The target was a TetR family transcriptional regulator C-terminal domain-containing protein from Mycobacterium sp.

Target sequence: MDVLDDSGDDASALWLEAWSLGRRNAPLAAEAKELTGEWLDCIADIVRAGVADGEFRVADVDVAARRLLTMIDGLGAQKVVRAVPSDEAKHIARAYFASELGVAG

Starting minibinder: MEEEEEEEEKKKKMRRYAKILVKYAEKMIKNPEKMQKFRKLLRKFVKISSDDDDDDDDDDDDDDDYKKSLLDKIIDFLQLFKIFKIDYFLPLLQ

Computed backbone of the complex, before any changes:
């Protein structure tokens, strides 16, 4: 999260605007859906590889990918409106990822 | 001998996961400077932070390296990818 030098852009704010505009703009909604699908596929491939390697325990990879993405997006949106501090959001995301992926240690 | 082999297997796993991230990043990051920056950061995380100058290791860094698990590295990679994903998305907003 804090490994990027130029994280001055607020990616979450841009996604919030895109979701809002997509309600009234079908081509934009279609592009957002396509990008979301690519992101889900990426997460699912990583989760699937981790399961095959014995690092994760996940019963339904596609559901887990959606849950993980949703947590990232939701925490990002809350940070935009200052409903959660950044350190707390990072802690929540890490705890949720560990629980969802079945990582004991 | 077994511990060294176990550490090498974790590095191979991490490289495999990084390869998946690069595959999707190449589809989404159009700016060459940002793609090179993404690759550089990804290489940094795949290295287990050995061998720039760790002959003189401080005693504090052991706790950070010890606690930064494979899961934590994957989470950091996914957050990194989210940031570069929005850079791809921005030009598509008309």
């Amino acid at each position: 999260m804090d490994v990027l030098d130029d994280s001055g852009d607020d990616a979450s704010a841009l996604w919030l605007e895109a979701w809002s505009l997509g309600r009234r703009n079908a081509p934009l909604a279609a592009e957002a859906k396509e990008l979301t699908g690519e992101w889900l596929d990426c997460i699912a491939d990583i989760v699937r590889a981790g399961v095959a390697d014995g690092e994760f325990r996940v019963a339904d990879v596609d559901v887990a990918a959606r849950r993980l993405l949703t947590m990232i997006d939701g925490l990002g949106a809350q940070k935009v409106v200052r409903a959660v501090p950044s350190d707390e959001a990072k802690h929540i995301a890490r705890a949720y990822f560990a629980s969802e992926l079945g990582v004991a240690g | 001998m077994e511990e060294e082999e176990e550490e090498e297997e974790k590095k191979k796993k991490m490289r495999r996961y990084a390869k998946i991230l690069v595959k999707y990043a190449e589809k989404m990051i159009k700016n060459p400077e940002k793609m090179q920056k993404f690759r550089k950061l990804l290489r940094k995380f795949v290295k287990i932070s050995s061998d720039d100058d760790d002959d003189d290791d401080d005693d504090d860094d052991d706790d950070d390296d010890y606690k930064k698990s494979l899961l934590d590295k994957i989470i950091d990679f996914l957050q990194l990818f989210k940031i570069f994903k929005i850079d791809y998305f921005l030009p598509l907003l008309q």

Every structure and outcome described here came from a model's prediction, and none from an experiment.

## Candidate 1: K13M and I86P

Predicted affinity after K13M and I86P stood level with that of the parent, the best design so far, so the starting sequence stayed. In binder helix 1, Met13 still lay against target Asp53 and Glu55 but lacked lysine's salt bridge to Glu55. In helix 4, Pro86 touched target Leu35, whereas isoleucine had met Ala11, Leu14 and Trp15. The contacts did not explain why these losses were tolerated.

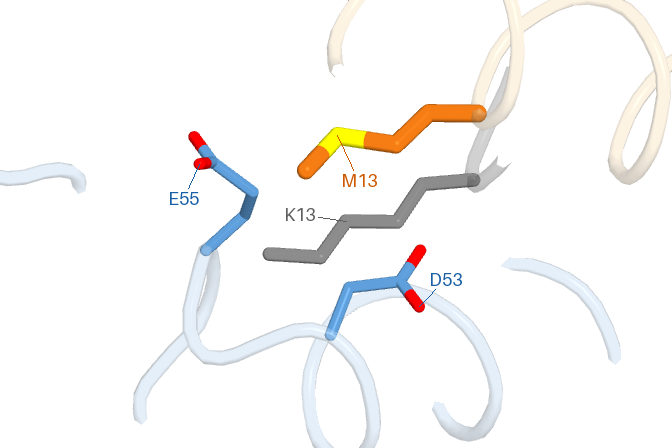
K13M beside target Asp53 and Glu55, with the old side chain gray, the new one orange and target residues blue. Only one of the repeated predictions is pictured each time, with dashes for its possible hydrogen bonds; a bond that most other predictions lack is treated as absent in the text.

## Candidate 2: Y24H and I86A

The swaps Y24H and I86A moved predicted affinity up, and this candidate became the parent. Binder His24 kept tyrosine's hydrogen bond to target Asp45 and added one to Glu38, plausibly because a ring with two nitrogens suits a site between acidic side chains. Binder Ala86 reached only target Ala11. Neither swap was tested alone, so neither could take the credit.

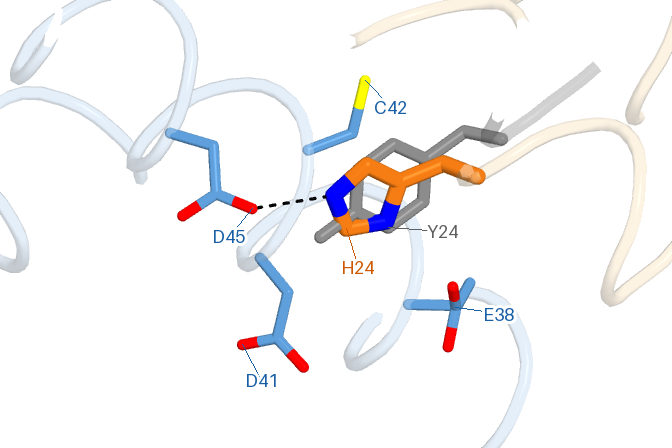
Y24H among target Glu38, Asp41, Cys42 and Asp45.

## Candidate 3: H24N and L93F

With H24N and L93F, predicted binding weakened, and the parent stayed. Binder Asn24 held the hydrogen bond to target Asp45 but not to Glu38, which also lost its salt bridge with binder Lys27. At the end of helix 4, Phe93 spread farther than leucine, adding target Glu17 and Leu21. The losses at Glu38 may have outweighed that broader contact, or the ring may have fitted poorly.

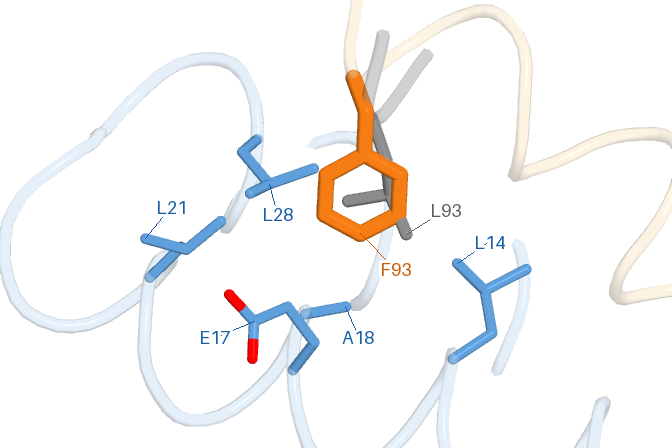
L93F near target Leu14, Glu17, Ala18, Leu21 and Leu28.

## Candidate 4: Y88R and F89M

Computed affinity after Y88R and F89M stood above that of the parent, and both helix 4 swaps were carried forward. Binder Arg88 preserved tyrosine's contact with target Leu35 and formed a salt bridge with Glu31. Arginine can do both because its charged tip sits on a long aliphatic stem. Binder Met89 covered most of phenylalanine's patch, including target Trp15, Leu28 and Leu35, while binder Leu92 came into contact with Leu28.

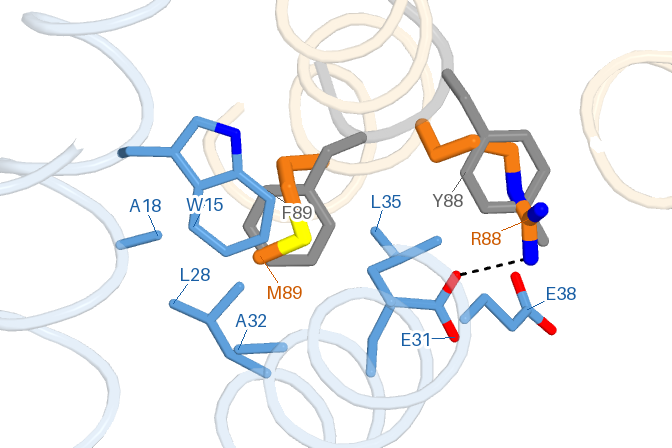
F89M and Y88R with target Trp15, Leu28, Glu31 and Leu35.

## Candidate 5: K68R, K82R, K85L and L93I

Together, K68R, K82R, K85L and L93I raised predicted affinity and gave a new parent. All lay in helix 4. Binder Arg82 exchanged lysine's hydrogen bond to target Ser12 for a salt bridge with Asp73, and rested against Trp15, Trp39 and Ile72. Binder Leu85 gave up a hydrogen bond to the target backbone but stayed on Leu35 and Trp39, natural neighbours for a nonpolar side chain.

Binder Ile93 traded target Leu14 for Leu21, while position 68 had no lasting contact before or after. Salt bridges also appeared from binder Lys27 to target Glu38 and from binder Arg88 to target Glu34. The gain belonged to the set as a whole.

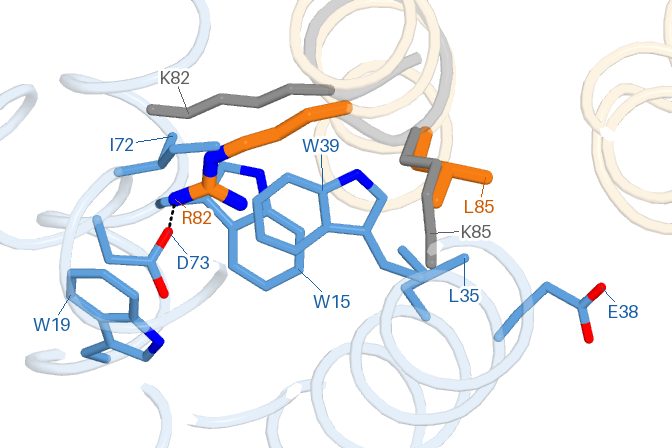
K82R and K85L with target Trp15, Leu35, Trp39, Ile72 and Asp73.

## Candidate 6: K27M and L85F

With K27M and L85F, modelled binding weakened, and neither swap was kept. Uncharged Met27 in the binder could not replace lysine's salt bridge to target Glu38. Binder Phe85, although larger than leucine, lost target Trp39 and retained only Leu35, which suggested that the rigid ring fitted this site less well. Either change could have caused the decline.

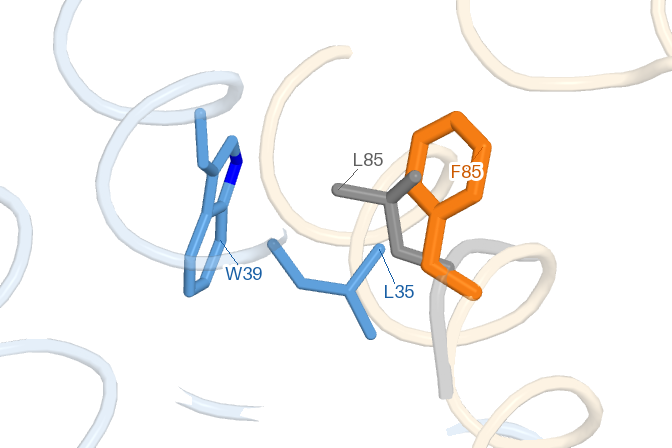
L85F beside target Leu35 and Trp39.

## Candidate 7: H24N and A86Y

Predicted affinity after H24N and A86Y fell below that of the parent, which was retained. As in candidate 3, target Glu38 lost both its hydrogen bond from binder position 24 and its salt bridge with binder Lys27. The bulky binder Tyr86 touched target Leu14 but left Ala11. The repeated pattern suggested that asparagine could not span the acidic site as histidine did, though H24N was not isolated.

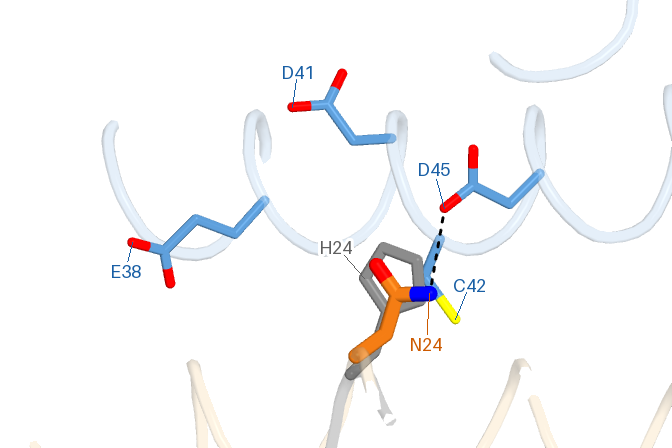
H24N among target Glu38, Asp41, Cys42 and Asp45.

## Candidate 8: L21Y and L78E

The pair L21Y and L78E sent predicted affinity far down and was discarded. Binder Leu78 had nestled against target Ile43 and Phe97, with a backbone hydrogen bond to Trp39, whereas Glu78 made no stable contact. Binder Tyr21 reached target Trp39 and Cys42, where leucine had only grazed Cys42, and the binder shifted on the target. A charge at a hydrophobic site was a likely cause, although crowding by tyrosine may have contributed.

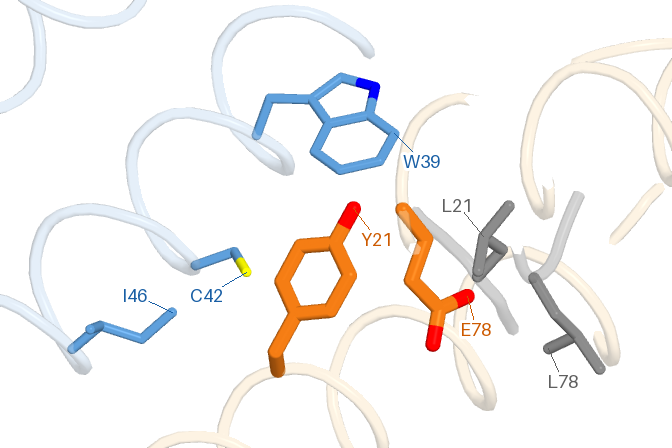
L78E and L21Y near target Trp39, Cys42 and Ile46, with the old binder laid onto the new pose.

## Candidate 9: I83E

With I83E, predicted binding held steady, and the parent stayed. In binder helix 4, Glu83 kept isoleucine's contacts with target Ser7, Gly8 and Ala11, adding hydrogen bonds to Ser7 and the Gly8 backbone. Meanwhile, binder Phe45 and Leu80 lost touch with target Leu4. A polar group must shed water to form interface hydrogen bonds, and that cost may have offset the gain.

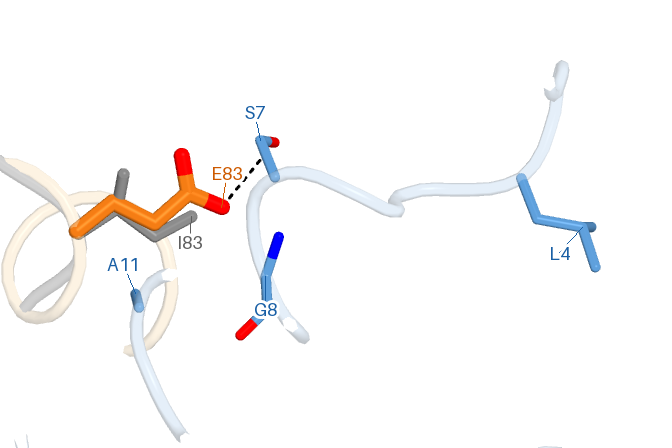
I83E beside target Leu4, Ser7, Gly8 and Ala11.

## Candidate 10: F45Y, R82V, L90E and I93L

Computed affinity after F45Y, R82V, L90E and I93L stood below that of the parent, so the set was dropped. Binder Val82, short and uncharged, kept target Trp39 but lost Trp15, Ile72 and the Asp73 salt bridge. Binder Tyr45 still met target Leu4, binder Glu90 put a charge beside target Leu14, and binder Leu93 exchanged target Leu21 for Leu14. Position 82 showed the clearest loss, but its share was uncertain.

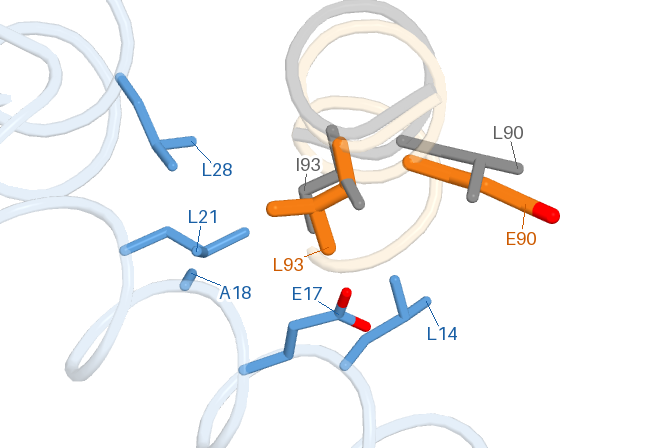
I93L and L90E near target Leu14, Glu17, Ala18, Leu21 and Leu28.

## Candidate 11: Y17F and L78T

Predicted affinity went down for Y17F and L78T, leaving the parent in place. Without a hydroxyl, binder Phe17 lost the hydrogen bond to target Asp53, though it still covered Ala49 and Gly50 and added Ile46. Binder Thr78 touched target Trp39 and Ile72 instead of Ile43 and Phe97. Like candidate 8, this was consistent with position 78 needing a sizeable nonpolar side chain.

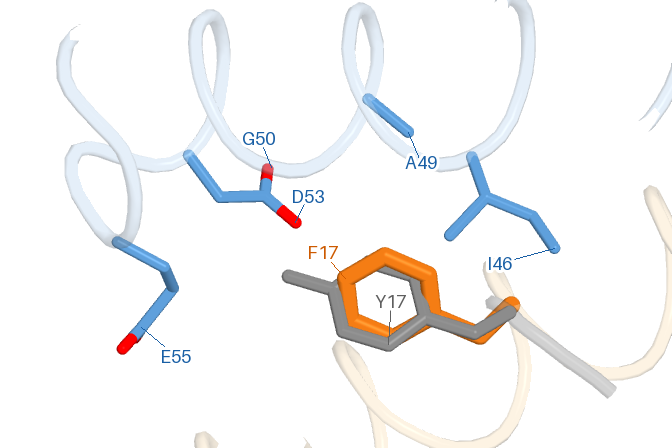
Y17F with target Ile46, Ala49, Gly50 and Asp53.

## Candidate 12: L80M and L92T

With L80M and L92T, predicted binding weakened, and the binder kept both leucines. Its Met80 only brushed target Leu4, and its smaller Thr92 held target Leu28 but no longer reached Glu31. Next door, binder Ile93 lost target Leu21. Both swaps thinned the packing along helix 4, a plausible source of the decline.

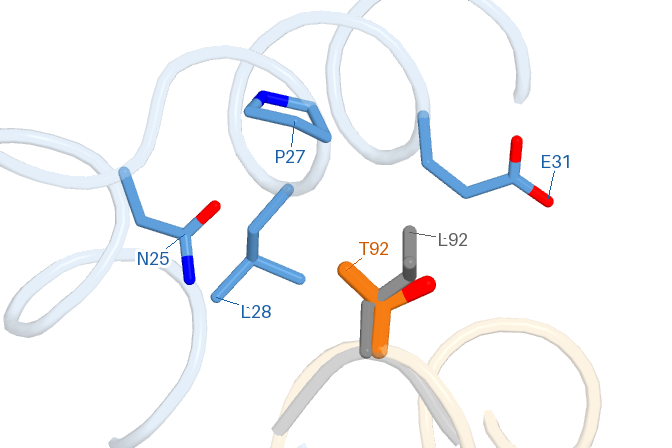
L92T near target Asn25, Pro27, Leu28 and Glu31.

## Candidate 13: R82K and R88Y

Modelled affinity after R82K and R88Y, both returns to starting residues, stood below that of the parent, and the arginines stayed. Binder Lys82 maintained the salt bridge to target Asp73 and hydrogen-bonded to Ser12, but lost Ile72. Binder Tyr88 remained on target Leu35 without the salt bridges to Glu31 and Glu34. Those missing charge pairs offered a likely explanation, though the swaps were not separated.

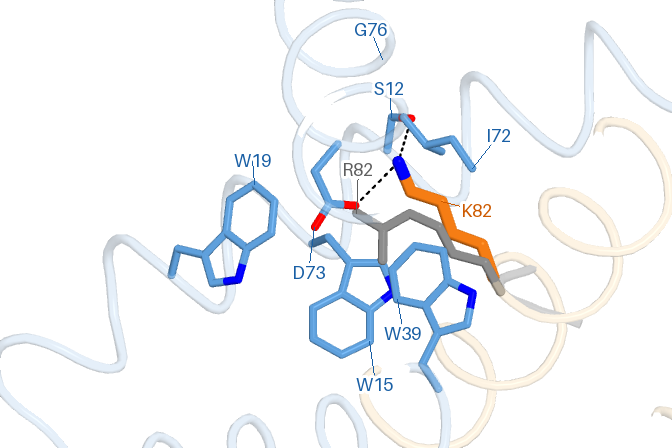
R82K among target Ser12, Trp15, Trp39, Ile72 and Asp73.

## Candidate 14: K13N, Y17L, L92E and I93N

The combination of K13N, Y17L, L92E and I93N lowered predicted affinity sharply and was not adopted. In helix 1, binder Asn13 replaced the salt bridge to target Glu55 with a hydrogen bond, and binder Leu17 met target Ile46 instead of Ala49, Gly50 and Asp53. In helix 4, Glu92 and Asn93 both lost their hold on the patch around target Leu28. Loosening separate regions at once probably accounted for the size of the drop.

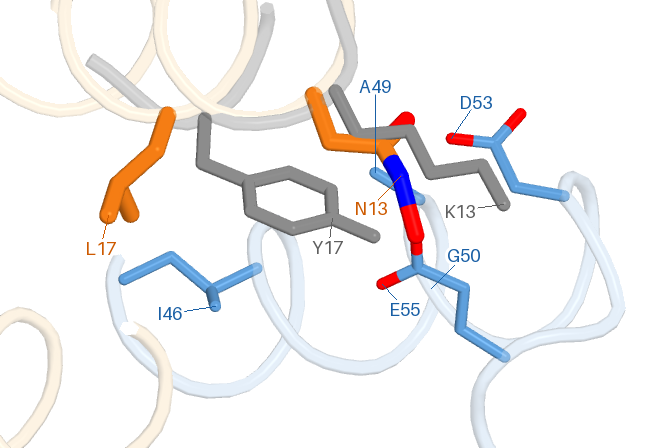
Y17L and K13N with target Ile46, Ala49, Gly50, Asp53 and Glu55.

## Candidate 15: L21V

With L21V, predicted binding improved, and this candidate became the parent. Binder Val21 settled against target Cys42, which leucine had only skimmed. Since the swap came alone, the gain could be assigned to it, and valine's compact shape may have let helix 1 seat better. Farther away, target Glu55 gained a hydrogen bond from binder Tyr66 and a salt bridge with binder Lys67, so part of the effect may have been indirect.

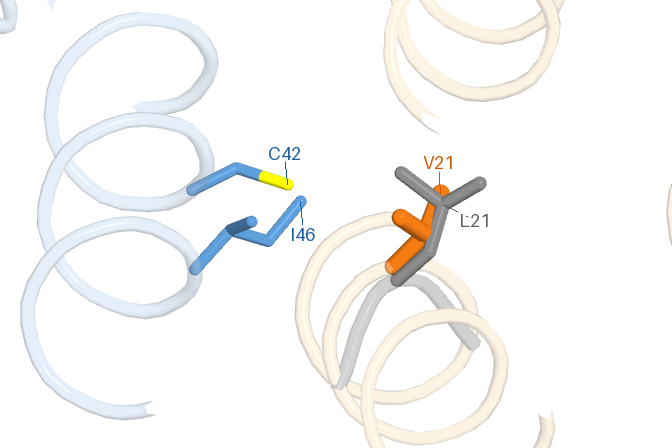
L21V beside target Cys42 and Ile46.

## Candidate 16: K13M and M28H

Predicted affinity after K13M and M28H fell below that of the parent, and both were dropped. Target Glu55 lost its salt bridges with binder positions 13 and 67. Binder His28 hydrogen-bonded to target Glu38 but gave up methionine's contacts with Glu34 and Leu35. Binder His24 and Lys27 lost their own bonds to Glu38 as binder Arg88 gained one, suggesting competition for the same carboxylate.

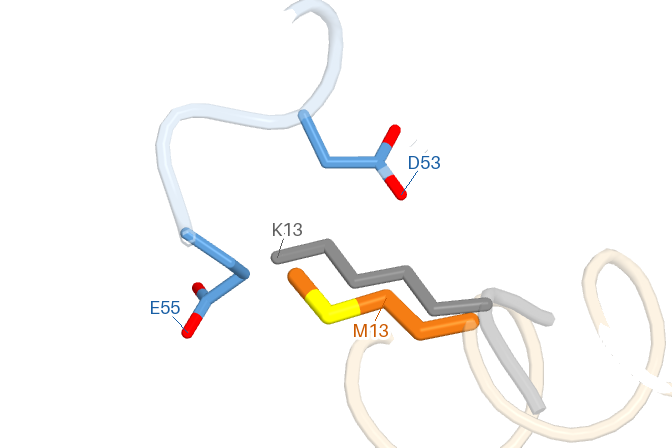
K13M next to target Asp53 and Glu55.

## Candidate 17: K37E

The swap K37E left predicted affinity flat, and the parent was unchanged. Position 37, in binder helix 2, made no lasting target contact as either lysine or glutamate. Even a charge reversal apparently mattered little at this site outside the interface.

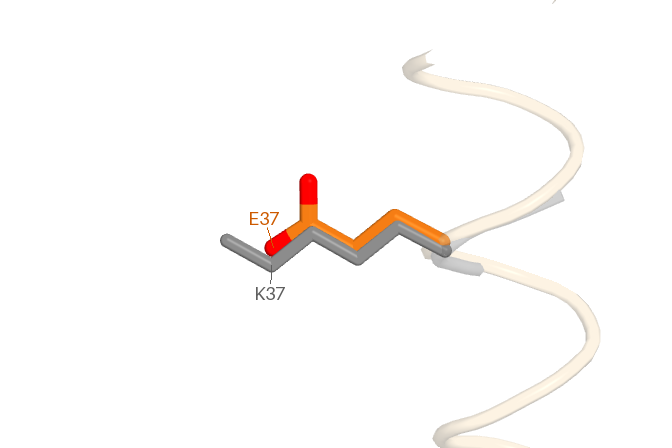
K37E, with no target residue close enough to be drawn.

## Candidate 18: A86I and I93N

With A86I and I93N, predicted binding weakened greatly, and the parent stayed. Binder Ile86 kept target Ala11 and Leu14 but lost Trp15, and binder Leu85 came off target Trp39. Binder Asn93 merely grazed target Glu17, whereas isoleucine had covered Glu17, Leu21 and Leu28. Both candidates carrying I93N fell steeply, which suggested that a polar amide suited this leucine-rich patch poorly, although each had other swaps too.

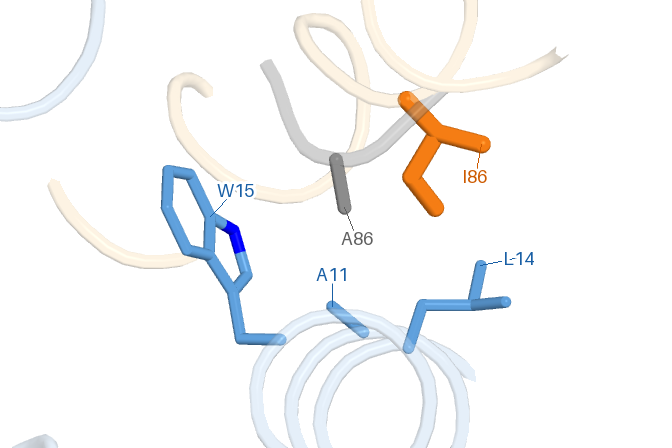
A86I beside target Ala11, Leu14 and Trp15.

## Candidate 19: Y17N and V21A

Computed affinity after Y17N and V21A stood below that of the parent, so neither was kept. Binder Asn17 lost tyrosine's contacts with target Ala49, Gly50 and Asp53 and only brushed Ile46. Binder Ala21 scarcely reached target Cys42. Both side chains were probably too short to fill their sites.

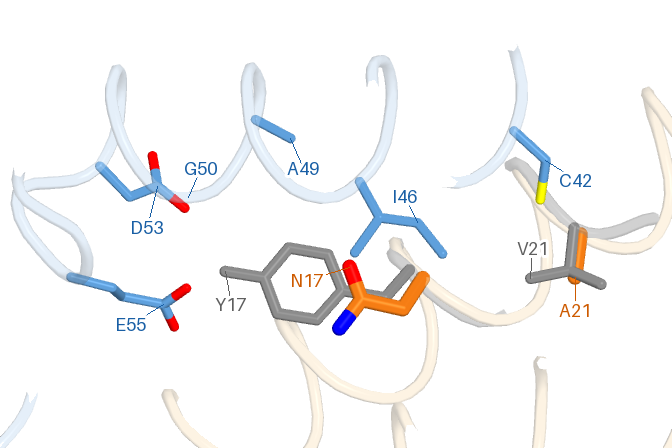
Y17N and V21A with target Cys42, Ile46, Ala49, Gly50 and Asp53.

## The final design

Candidate 15 was the best overall, with predicted binding far better than at the start and a confidently modelled interface. It carried L21V, Y24H, K68R, K82R, K85L, I86A, Y88R, F89M and L93I.

Final sequence: MEEEEEEEEKKKKMRRYAKIVVKHAEKMIKNPEKMQKFRKLLRKFVKISSDDDDDDDDDDDDDDDYKRSLLDKIIDFLQLFRIFLADRMLPLIQ

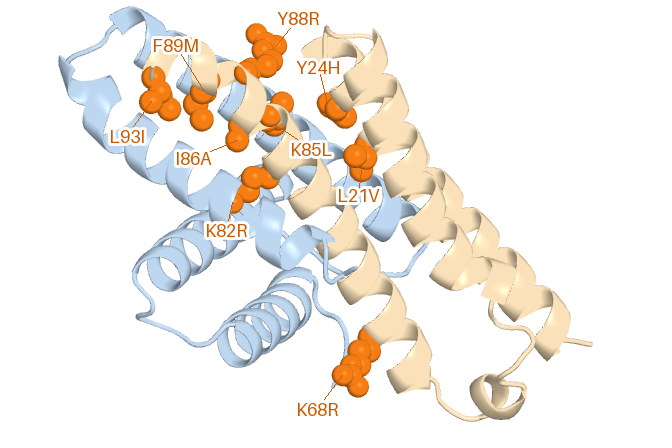
The final complex, with the target pale blue, the binder pale orange and side chains that differ from the start as orange spheres.

## What this target wanted from a binder

The predictions favored a largely nonpolar face on binder helix 4. Its Leu78 sat among target Trp39, Ile43, Ile46 and Phe97, with binder Leu71, Ile74 and Ile75 extending the contact over target Phe56 and Phe97. Binder Leu85 and Met89 covered the surface around target Leu35, and binder Leu92 and Ile93 covered target Leu28. A small alanine served at position 86. Long, positive side chains bordered this face, with binder Arg82 paired to target Asp73 and binder Arg88 to target Glu31.

Along helix 1, the predictions favored partners for the target's acidic residues: binder Lys13 for Glu55, Tyr17 for Asp53, His24 for Glu38 and Asp45, and Lys27 for Glu38. Binder position 21 did best with valine against target Cys42. That was the only gain traced to a single swap, so the other preferences rested on grouped swaps or contacts alone.

The changes most worth avoiding were charged or polar residues at binder positions 78 and 93, which featured in all the largest predicted losses. Asparagine at 24, phenylalanine at 85, and replacement of Tyr17, Arg82 or Arg88 also accompanied weaker predicted binding. Overall, the predictions favored matching each side chain's size and charge to its patch over simply adding bulk or hydrogen bonds.